# Fitting a nanobody to a Flammeovirga DUF4920 protein

The surface this nanobody covers on its target, a DUF4920 domain-containing protein from Flammeovirga, spans lysine-bearing loops, strands with exposed aromatic rings, and a helix carrying both aromatic and acidic side chains.

Target sequence: MKFIYLAFFSILLFFSCEQKPSQEMSYFGDTFEVENTIASTDLKSKLGQEETVNVQLEGEITGVCQKKGCWMTMPMGEGEKDVFVKFKDYKFFVPKDAAGKKAVIKGIAKKEVIDVATLKHYAEDAGKTEEEIAKIDAPEVKYTFMAEGVAIEN

Starting nanobody: QVQLQESGGGLVQAGGSLRLSCAASGRTSELDEMGWYRQAPGKERELVATIFNTGQILYADSVRGRFTIARDNAKNTVYLQMNSLNPEDTAVYYCNARYIIPVLNYELDYWGQGTQVTVSS

A model of the two together, with the target as the first chain:
């Protein structure tokens, strides 16, 4: 009687060790296998001198379009603006309440050098003052991402 | 800058139809989407329909199958054909255009002044 009870407890403990909680991901756009991810804060070094890279980025969603979830942002590191993430062909969106969640995005990162004339044009479109526009005097390097799919941790 | 001008609102009996137009002028070549929102008295402004520069269209569930959005790129004009109207469709309808500047992490919304649609029972 007591010997059978001890064997039963051992089996129960063994089964308890096989549980794998908290790996559920919600997929938006193309489904994909999460693999070979880099931190979004490492994107700049991953690109190096290349203009584009096909990559999976992992990081926290820092912002989402509140109208329909048609863009999001992820951090690029201290002192860097977040990477702006658009979704391929506007065919899918992310939930408007996704900010603060961990995500993996799969797609193409792009580095662009934006010349002074173009930066001034964008500043005009954004409603900046003539004084603010006049301060634009050097090209800037900017990073964007076109996601084919997004996996958001539940 | 972009300016939006709505037209085509008015009074219609339930079951009737209206067609709204919104003409865009100014720097229109870089707009990401154009569409329609509406606001009934005491309600929040809500999306009705939008069309992206890729041709992708999104409708609110409450209008799907009754309303059709279309864009004439040559005229920079978006249309909303509203069929099978009911009193719940009574609202001010606003044209919206959105311009996204990814490299600045910035977006702009442009709004028309609105056009009243009233559906009587």
């Amino acid at each position: 009687m007591k010997f059978i009870y001890l064997a039963f407890f051992s089996i129960l403990l063994f089964f308890s060790c096989e549980q794998k909680p908290s790996q559920e991901m919600s997929y938006f756009g193309d489904t994909f296998e999460v693999e070979n991810t880099i931190a979004s804060t490492d994107l700049k070094s991953k690109l190096g001198q290349e203009e584009t890279v096909n990559v999976q980025l992992e990081g926290e969603i820092t912002g989402v379009c509140q109208k329909k979830g048609c863009w999001m942002t992820m951090p690029m590191g201290e002192g860097e603006k977040d990477v702006f993430v658009k979704f391929k062909d506007y065919k899918f969106f992310v939930p408007k309440d996704a900010a603060g969640k961990k995500a993996v995005i799969k797609g193409i990162a792009k580095k662009e050098v934006i010349d002074v004339a173009t930066l001034k044009h964008y500043a005009e479109d954004a409603g900046k003052t003539e004084e603010e526009i006049a301060k634009i005097d050097a090209p800037e390097v900017k990073y964007t991402f076109m996601a084919e799919g997004v996996a958001i941790e539940n | 800058q972009v300016q939006l001008q709505e037209s085509g609102g008015g009074l219609v009996q339930a079951g009737g139809s209206l067609r709204l137009s919104c003409a865009a002028s100014g720097r229109t070549s870089e707009l990401d989407e154009m569409g329609w929102y509406r606001q009934a008295p005491g309600k929040e402004r809500e999306l009705v329909a939008t069309i992206f520069n890729t041709g992708q269209i999104l409708y609110a569930d409450s209008v799907r199958g009754r309303f059709t959005i279309a864009r004439d790129n040559a005229k920079n004009t978006v249309y909303l054909q509203m069929n099978s109207l009911n009193p719940e469709d009574t609202a001010v309808y606003y044209c919206n255009a959105r311009y996204i500047i990814p490299v600045l992490n910035y977006e702009l919304d442009y709004w028309g002044q609105g056009t009243q649609v009233t559906v009587s029972s």

Numbering runs sequentially along each chain, without an antibody scheme. At the start, the nanobody's CDR2 loop lies against the target's Lys68, Tyr90 and Phe93. CDR3 stretches from the target's Lys67 across Trp71 and Phe84 to the helix bearing Tyr122 and Asp125, which CDR1 also reaches.

Every structure and binding change here comes from a model's prediction of the interface, and none is measured. Each candidate is made from, and compared with, the baseline, meaning the best design so far. Substituted residues always belong to the nanobody, and their contact partners to the target.

## 1. Positions 52, 53, 101 and 109

The first candidate changes Phe52 to Val, Asn53 to Lys, Ile101 to Phe and Asp109 to Glu. Phe52 rests against Lys68, Tyr90 and Phe93, while Asn53 grazes Tyr90. Ile101 contacts Tyr122, and Asp109 forms a salt bridge with Lys67.

The combination is predicted to be strongly harmful. No reliable binding arrangement emerges, so there are no new contacts to interpret and no single substitution can be blamed.

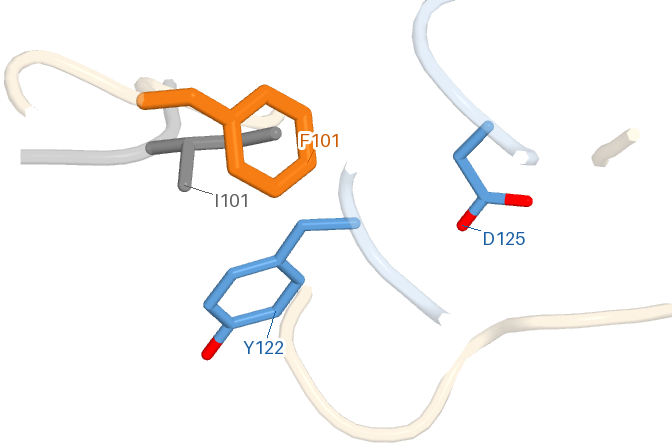
Ile101 to Phe beside Tyr122 and Asp125, with the old side chain gray, the new one orange and target residues blue. Here and below, any dashes link polar atoms that lie close in one sampled model; only those that persist from model to model count as bonds in the text.

## 2. Positions 52 and 99

Phe52, lying against Lys68, Tyr90 and Phe93, changes to Trp. Tyr99, which touches and hydrogen-bonds to Asp125, changes to Gln.

The pair is predicted to be helpful and enters the baseline. Trp52 covers Cys70, Tyr90 and Phe93, while Gln99 only brushes the helix. The nanobody's Glu30 also gains a hydrogen bond to Tyr122. The broader indole ring plausibly suits the aromatic patch, although either substitution could contribute.

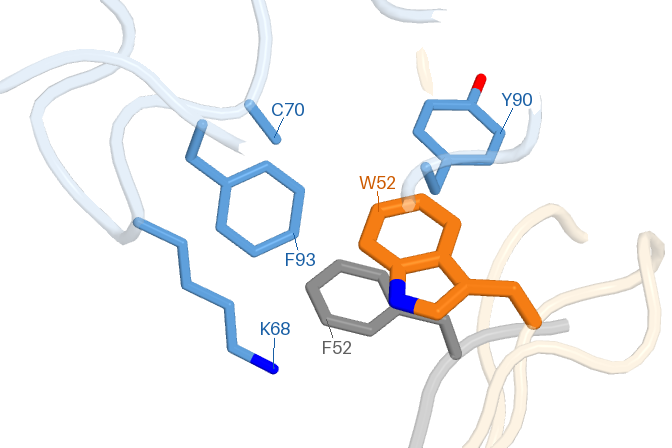
Phe52 to Trp with the target's Lys68, Cys70, Tyr90 and Phe93.

## 3. Positions 101, 104, 105 and 110

Four CDR3 substitutions come together: Ile101 to Pro, Leu104 to Ala, Asn105 to Ile and Tyr110 to Asp. Ile101 leans on Tyr122, and Asn105 hydrogen-bonds to Lys142. Leu104 and Tyr110 lightly touch Tyr122 and Asp125, respectively.

This set is predicted to be very harmful, and the model cannot place the nanobody with confidence. Proline may distort the loop, and isoleucine cannot supply asparagine's side-chain hydrogen bond, but both explanations remain conjecture.

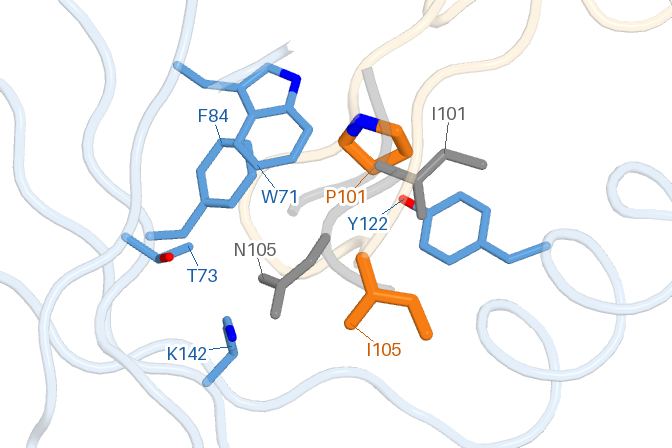
Asn105 to Ile and Ile101 to Pro, laid onto the earlier pose, near the target's Phe84, Tyr122 and Lys142.

## 4. Positions 53 and 99

This candidate takes Asn53 to Leu and Gln99 to Lys. Both old residues make only glancing contact, Asn53 with Tyr90 and Gln99 with Tyr122 and Asp125.

The result is predicted to be harmful. Lys99 forms a salt bridge with Asp125, but Leu53 finds no lasting partner, and the nanobody's Glu30 and Thr54 lose their contacts with Tyr122 and Tyr90. An exposed salt bridge competes with water and may not repay those losses.

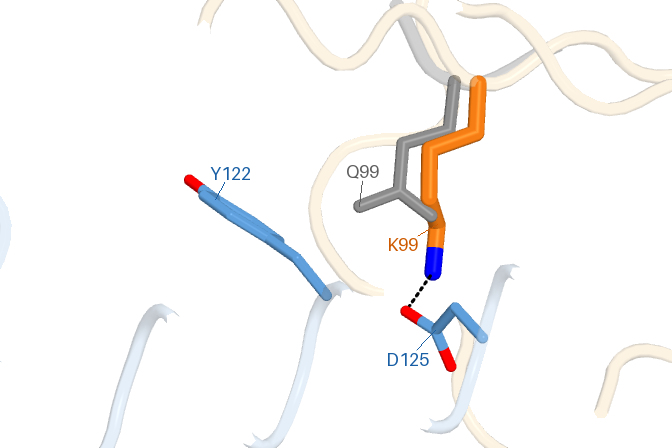
Gln99 to Lys beside the target's Tyr122 and Asp125.

## 5. Positions 107 and 108

Glu107 to Arg reverses the charge of a residue hydrogen-bonded to Trp71. Leu108 to Tyr enlarges one that sits against Asp125.

Together they are predicted to be severely harmful. The nanobody docks differently, with Arg107 pairing with Asp82 and Tyr108 lying along Tyr122, Ala126 and Lys128. These contacts apparently come at the expense of a better overall fit.

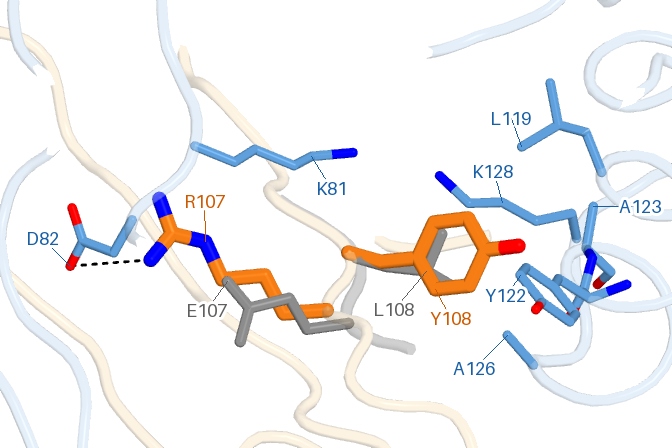
Leu108 to Tyr and Glu107 to Arg, with the old binder laid onto the new pose, near the target's Asp82, Tyr122 and Lys128.

## 6. Positions 98 and 107

Arg98, whose positive charge lies near that of Lys68, changes to Phe. Glu107, the hydrogen-bond partner of Trp71, shortens to Asp.

These substitutions are predicted to be helpful, and both are carried forward. Phe98 nestles against Lys67 and Cys70, while Asp107 keeps the bond to Trp71 and packs against it. The nanobody's Asn96 and Gln99 gain hydrogen bonds to Lys67 and Asp125. Exchanging charge repulsion for nonpolar contact is a likely benefit, though it is not tested alone.

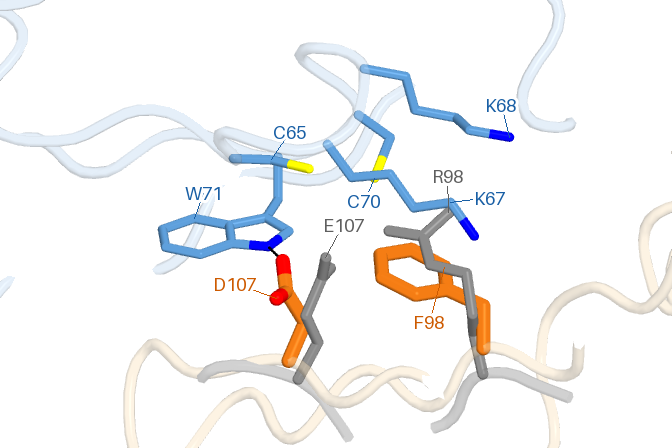
Arg98 to Phe and Glu107 to Asp among the target's Lys67, Lys68, Cys70 and Trp71.

## 7. Positions 30, 105, 108 and 109

The substitutions are Glu30 to Ala, Asn105 to Pro, Leu108 to Phe and Asp109 to Tyr. Glu30 touches Tyr122 near the similarly charged Asp125. Asn105 contacts Thr73 and Phe84 and bonds to Lys142, Leu108 meets Asp125, and Asp109 pairs with Lys67.

The candidate is predicted to be strongly harmful. Ala30 has no steady partner, Pro105 lies on Trp71 and Phe84, Phe108 on Asp125 and Ala126, and Tyr109 on Lys67. The Lys142 bond and Lys67 salt bridge are gone, and the new packing seems a poor replacement.

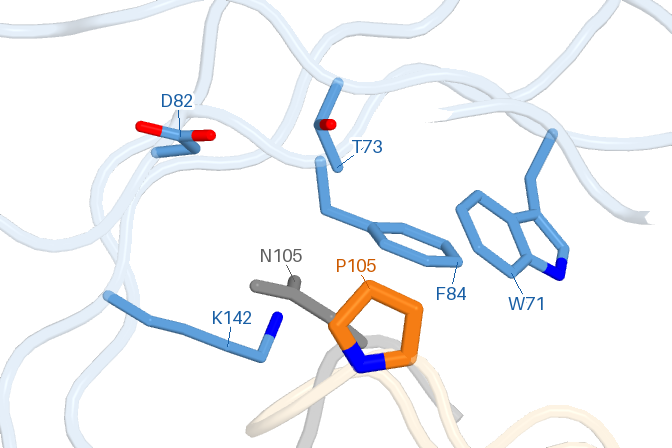
Asn105 to Pro with the target's Trp71, Thr73, Phe84 and Lys142.

## 8. Positions 30, 56, 106 and 108

Here Glu30 changes to Ser, Gln56 to Thr, Tyr106 to Glu and Leu108 to Val. Glu30 touches Tyr122 and lies near Asp125, while the other three rest on Lys91, Ala126 and Asp125, respectively.

The set is predicted to be helpful and becomes the new baseline. Thr56 keeps the Lys91 contact and adds a hydrogen bond to the backbone of Asp89. Glu106 forms a salt bridge with Lys128, while Ser30 and Val108 merely skim the helix. The new polar links and the removal of an acid near Asp125 may share the credit.

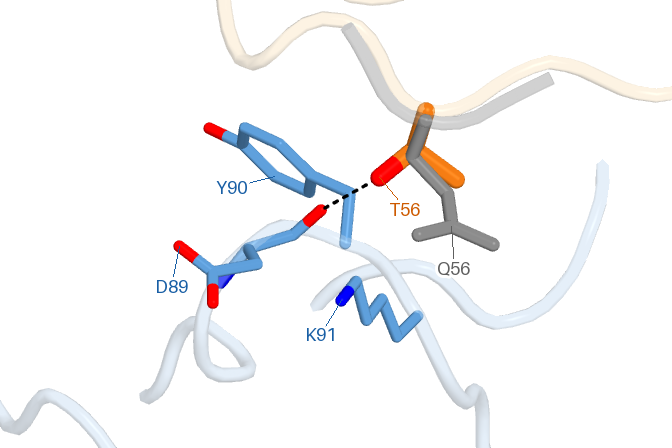
Gln56 to Thr beside the target's Asp89, Tyr90 and Lys91.

## 9. Positions 27 and 98

Arg27 to Lys alters a residue that touches His121 and forms salt bridges with Glu124 and Asp125. Phe98 to Pro removes the ring lying on Lys67 and Cys70.

The prediction is that this pair is very harmful. Lys27 hydrogen-bonds to His121 but makes neither salt bridge. Pro98 hardly reaches Lys67, and the nanobody's Trp52 also leaves Cys70. Uncovering that cysteine or constraining the CDR3 backbone could explain the decline.

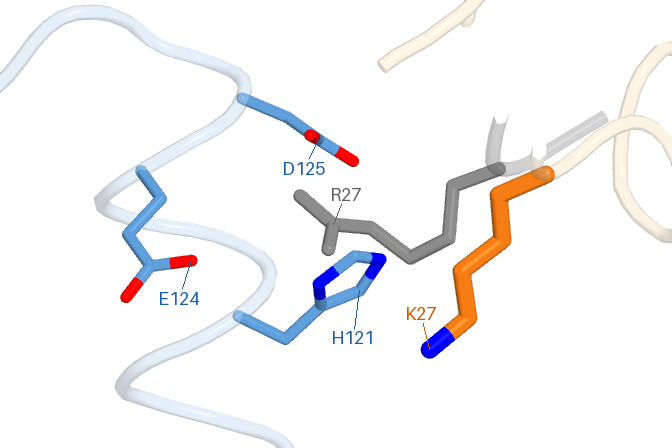
Arg27 to Lys near the target's His121, Glu124 and Asp125.

## 10. Positions 52 and 108

Trp52, which covers Cys70, Tyr90 and Phe93, changes to Val. Val108, in light contact with Asp125 and Ala126, changes to His.

A strongly harmful effect is predicted. His108 settles on Ala126, but Val52 reaches only Tyr90, and the nanobody's Thr54 and Thr56 lose their packing and backbone bond, respectively, at Asp89. Valine is probably too small to span the patch and support the rest of CDR2.

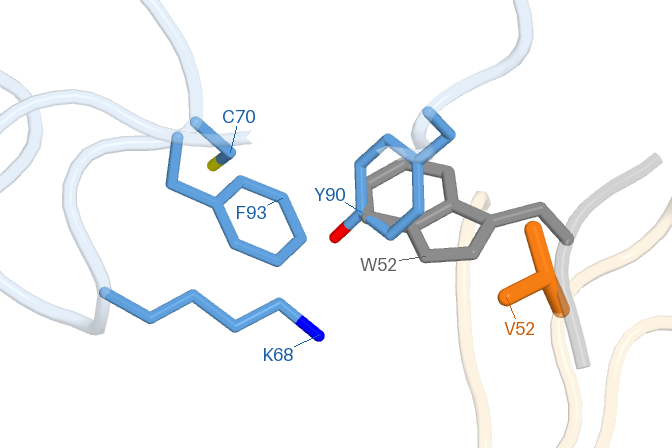
Trp52 to Val with the target's Lys68, Cys70, Tyr90 and Phe93.

## 11. Positions 27 and 56

The substitutions are Arg27 to Asn and Thr56 to Asn. Arg27 contacts His121 and pairs with Glu124 and Asp125, while Thr56 touches Lys91 and bonds to the Asp89 backbone.

This candidate is predicted to be harmful. Asn27 hydrogen-bonds to His121 and Asp125, and Asn56 bonds to the backbone of Tyr90 instead. The nanobody's Thr54 loses its Tyr90 contact, so a poorer seating of CDR2 is one possible cause.

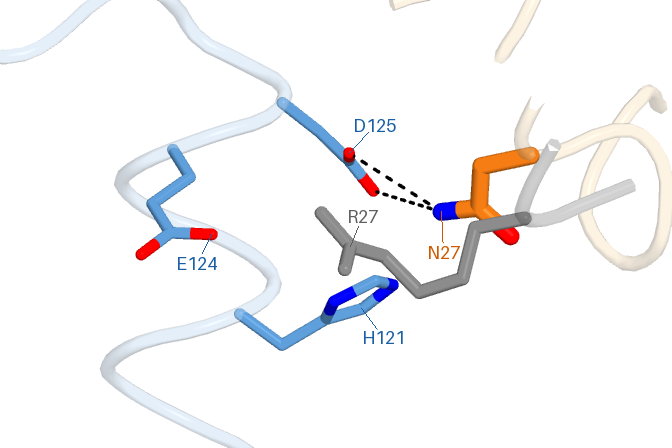
Arg27 to Asn near the target's His121, Glu124 and Asp125.

## 12. Positions 98 and 103

Phe98 to Tyr adds a hydroxyl to the ring on Lys67 and Cys70. Val103 to Phe enlarges a side chain surrounded by Ile114, Leu119, Tyr122, Glu140 and Lys142.

The two are predicted to be harmful. Both new residues keep the same partners, so their contacts do not explain the result. Crowding at 103 or partial burial of the hydroxyl are possibilities.

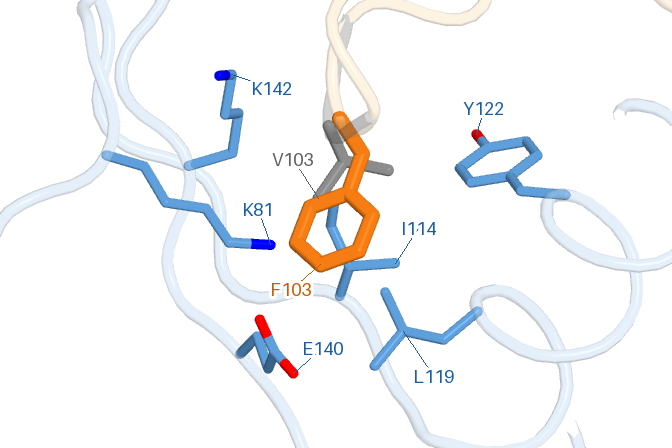
Val103 to Phe among the target's Ile114, Leu119, Tyr122, Glu140 and Lys142.

## 13. Positions 52, 56, 96 and 99

This candidate combines Trp52 to Thr, Thr56 to Met, Asn96 to Asp and Gln99 to Leu. Trp52 spans Cys70, Tyr90 and Phe93. The other three hydrogen-bond to the Asp89 backbone, Lys67 and Asp125, respectively.

Their net effect is predicted to be harmful. Asp96 gains a salt bridge with Lys67, but Thr52 retains only Tyr90. Met56 and Leu99 touch Lys91 and Asp125 without hydrogen bonding. The lost coverage and bonds probably outweigh the added charge pair.

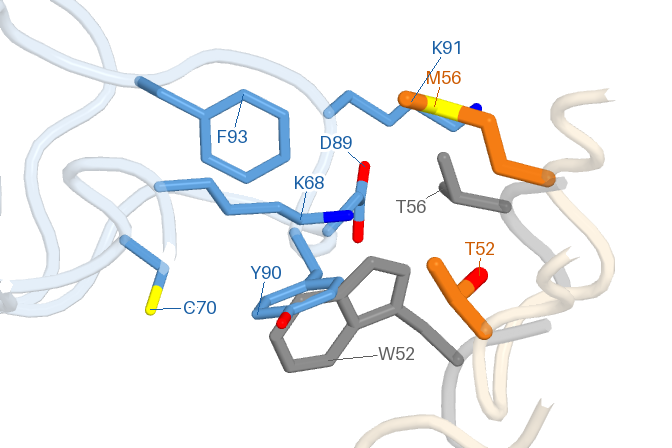
Thr56 to Met and Trp52 to Thr near the target's Cys70, Asp89, Tyr90, Lys91 and Phe93.

## 14. Positions 52 and 101

Trp52 to Met puts a flexible chain in place of the ring on Cys70, Tyr90 and Phe93. Ile101 to Val trims the residue resting on Tyr122.

The exchange is predicted to be severely harmful. Val101 still meets Tyr122, whereas Met52 holds only Tyr90. This suggests that nonpolar character at 52 is not enough without a broad, flat shape, though the trimming at 101 may also matter.

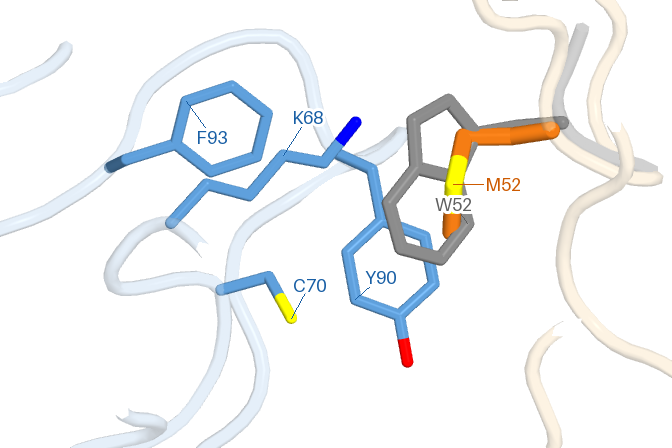
Trp52 to Met with the target's Lys68, Cys70, Tyr90 and Phe93.

## 15. Positions 33, 98, 107 and 109

The changes are Glu33 to Tyr, Phe98 to Pro, Asp107 to Glu and Asp109 to Gly. Glu33 and Asp109 form salt bridges with Lys68 and Lys67. Phe98 lies on Lys67 and Cys70, and Asp107 bonds to Trp71.

Predicted to be very harmful, this candidate yields no trustworthy docked structure. Removing two acids and a ring from around the same lysine loop may leave too little to hold it.

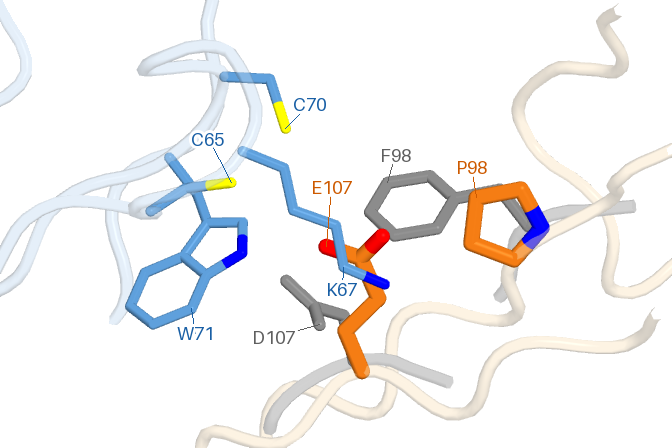
Asp107 to Glu and Phe98 to Pro near the target's Cys65, Lys67, Cys70 and Trp71.

## 16. Positions 27 and 109

Arg27 to Ser removes the charge paired with Glu124 and Asp125. Asp109 to Leu removes the one paired with Lys67.

The pair is predicted to be harmless, with no clear gain, so the baseline stays. Ser27 scarcely touches the helix, while Leu109 lies along Lys67. The nanobody's Trp52 and Phe98 gain contact with Lys68, and its Ile100 with Cys70. These salt bridges therefore seem dispensable, at least when extra packing compensates.

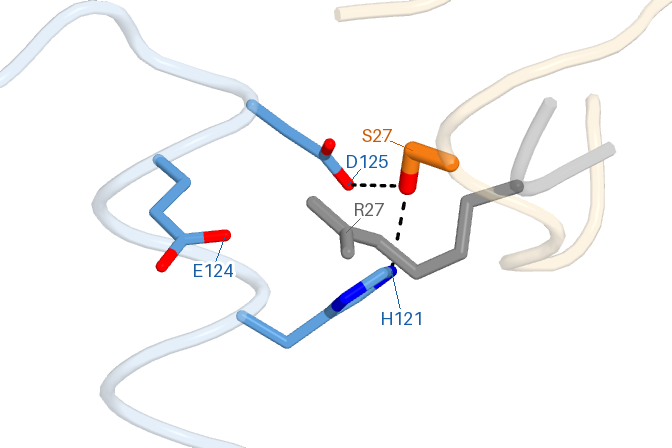
Arg27 to Ser near the target's His121, Glu124 and Asp125.

## 17. Positions 33 and 52

Glu33, the salt-bridge partner of Lys68, changes to Tyr. Trp52, on Cys70, Tyr90 and Phe93, changes to Met.

This combination is predicted to be harmful. Tyr33 takes up contact with Tyr90, and Met52 shifts to Asp89. A ring supplied from CDR1 apparently cannot make up for both the tryptophan and the lost charge pair.

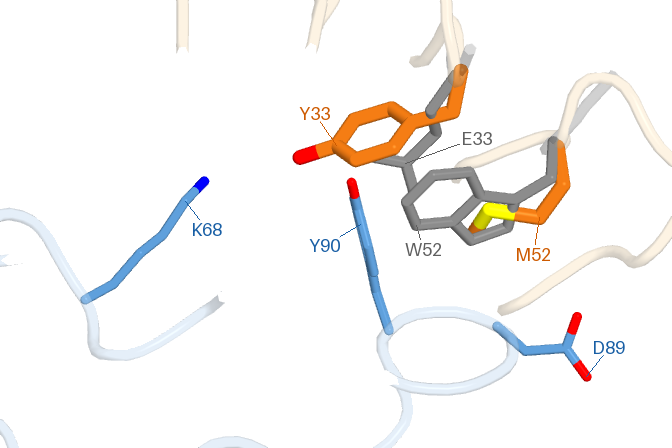
Trp52 to Met and Glu33 to Tyr, with the old binder laid onto the new pose, near the target's Lys68, Asp89 and Tyr90.

## 18. Positions 56, 102, 105 and 109

The substitutions are Thr56 to Lys, Pro102 to Phe, Asn105 to His and Asp109 to Gln. Thr56 bonds to the Asp89 backbone, and Asp109 pairs with Lys67. Pro102 and Asn105 rest on Phe84, with Asn105 also bonding to Lys142.

The set is predicted to be harmful. Phe102 extends to Ile114, Tyr122 and Thr144, and His105 to Trp71, Thr73 and Asp82. Lys56 bonds to the Tyr90 backbone, and Gln109 still touches Lys67. The wider contact may not offset losing the original polar links and proline's restraint on the loop.

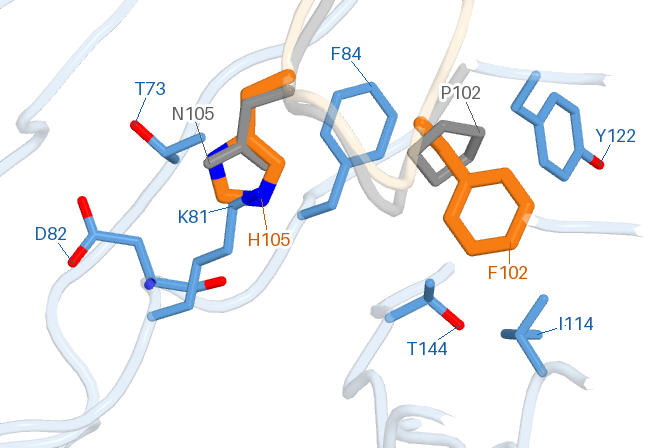
Asn105 to His and Pro102 to Phe near the target's Thr73, Asp82, Phe84, Ile114, Tyr122 and Thr144.

## What the target asks of a binder

The best design is candidate 8, whose interface is modelled with confidence and predicted to be far better than the starting one. It carries Glu30 to Ser, Phe52 to Trp, Gln56 to Thr, Arg98 to Phe, Tyr99 to Gln, Tyr106 to Glu, Glu107 to Asp and Leu108 to Val.

Final nanobody: QVQLQESGGGLVQAGGSLRLSCAASGRTSSLDEMGWYRQAPGKERELVATIWNTGTILYADSVRGRFTIARDNAKNTVYLQMNSLNPEDTAVYYCNAFQIIPVLNEDVDYWGQGTQVTVSS

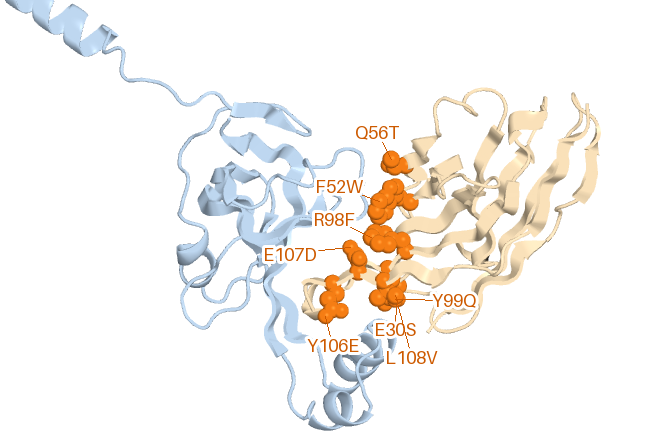
The final complex, with the target pale blue, the nanobody pale orange and side chains that differ from the start as orange spheres.

Because substitutions always come in groups, preferences at single positions are inferences. The predictions favor broad rings on the target's loops: Trp52 over Cys70, Tyr90 and Phe93, and Phe98 against Lys67 and Cys70. They also favor keeping the nanobody's compact nonpolar run of Ile100, Ile101, Pro102 and Val103, which covers the target's Trp71, Phe84, Ile114 and Tyr122.

Around this core, the favored polar residues are Thr56 for the target's Asp89 backbone, Gln99 for Asp125, Asn105 for Lys142 and Asp107 for Trp71. Acids at the nanobody's positions 33 and 106 complement the target's Lys68 and Lys128, while the charges at 27 and 109 appear replaceable.

On the nanobody, the predictions argue against small or flexible side chains at 52, rings at 108, and new prolines in CDR3. They also favor avoiding like charges beside the target's Lys68 and Asp125, and keeping established contacts over adding bulk merely to touch more surface.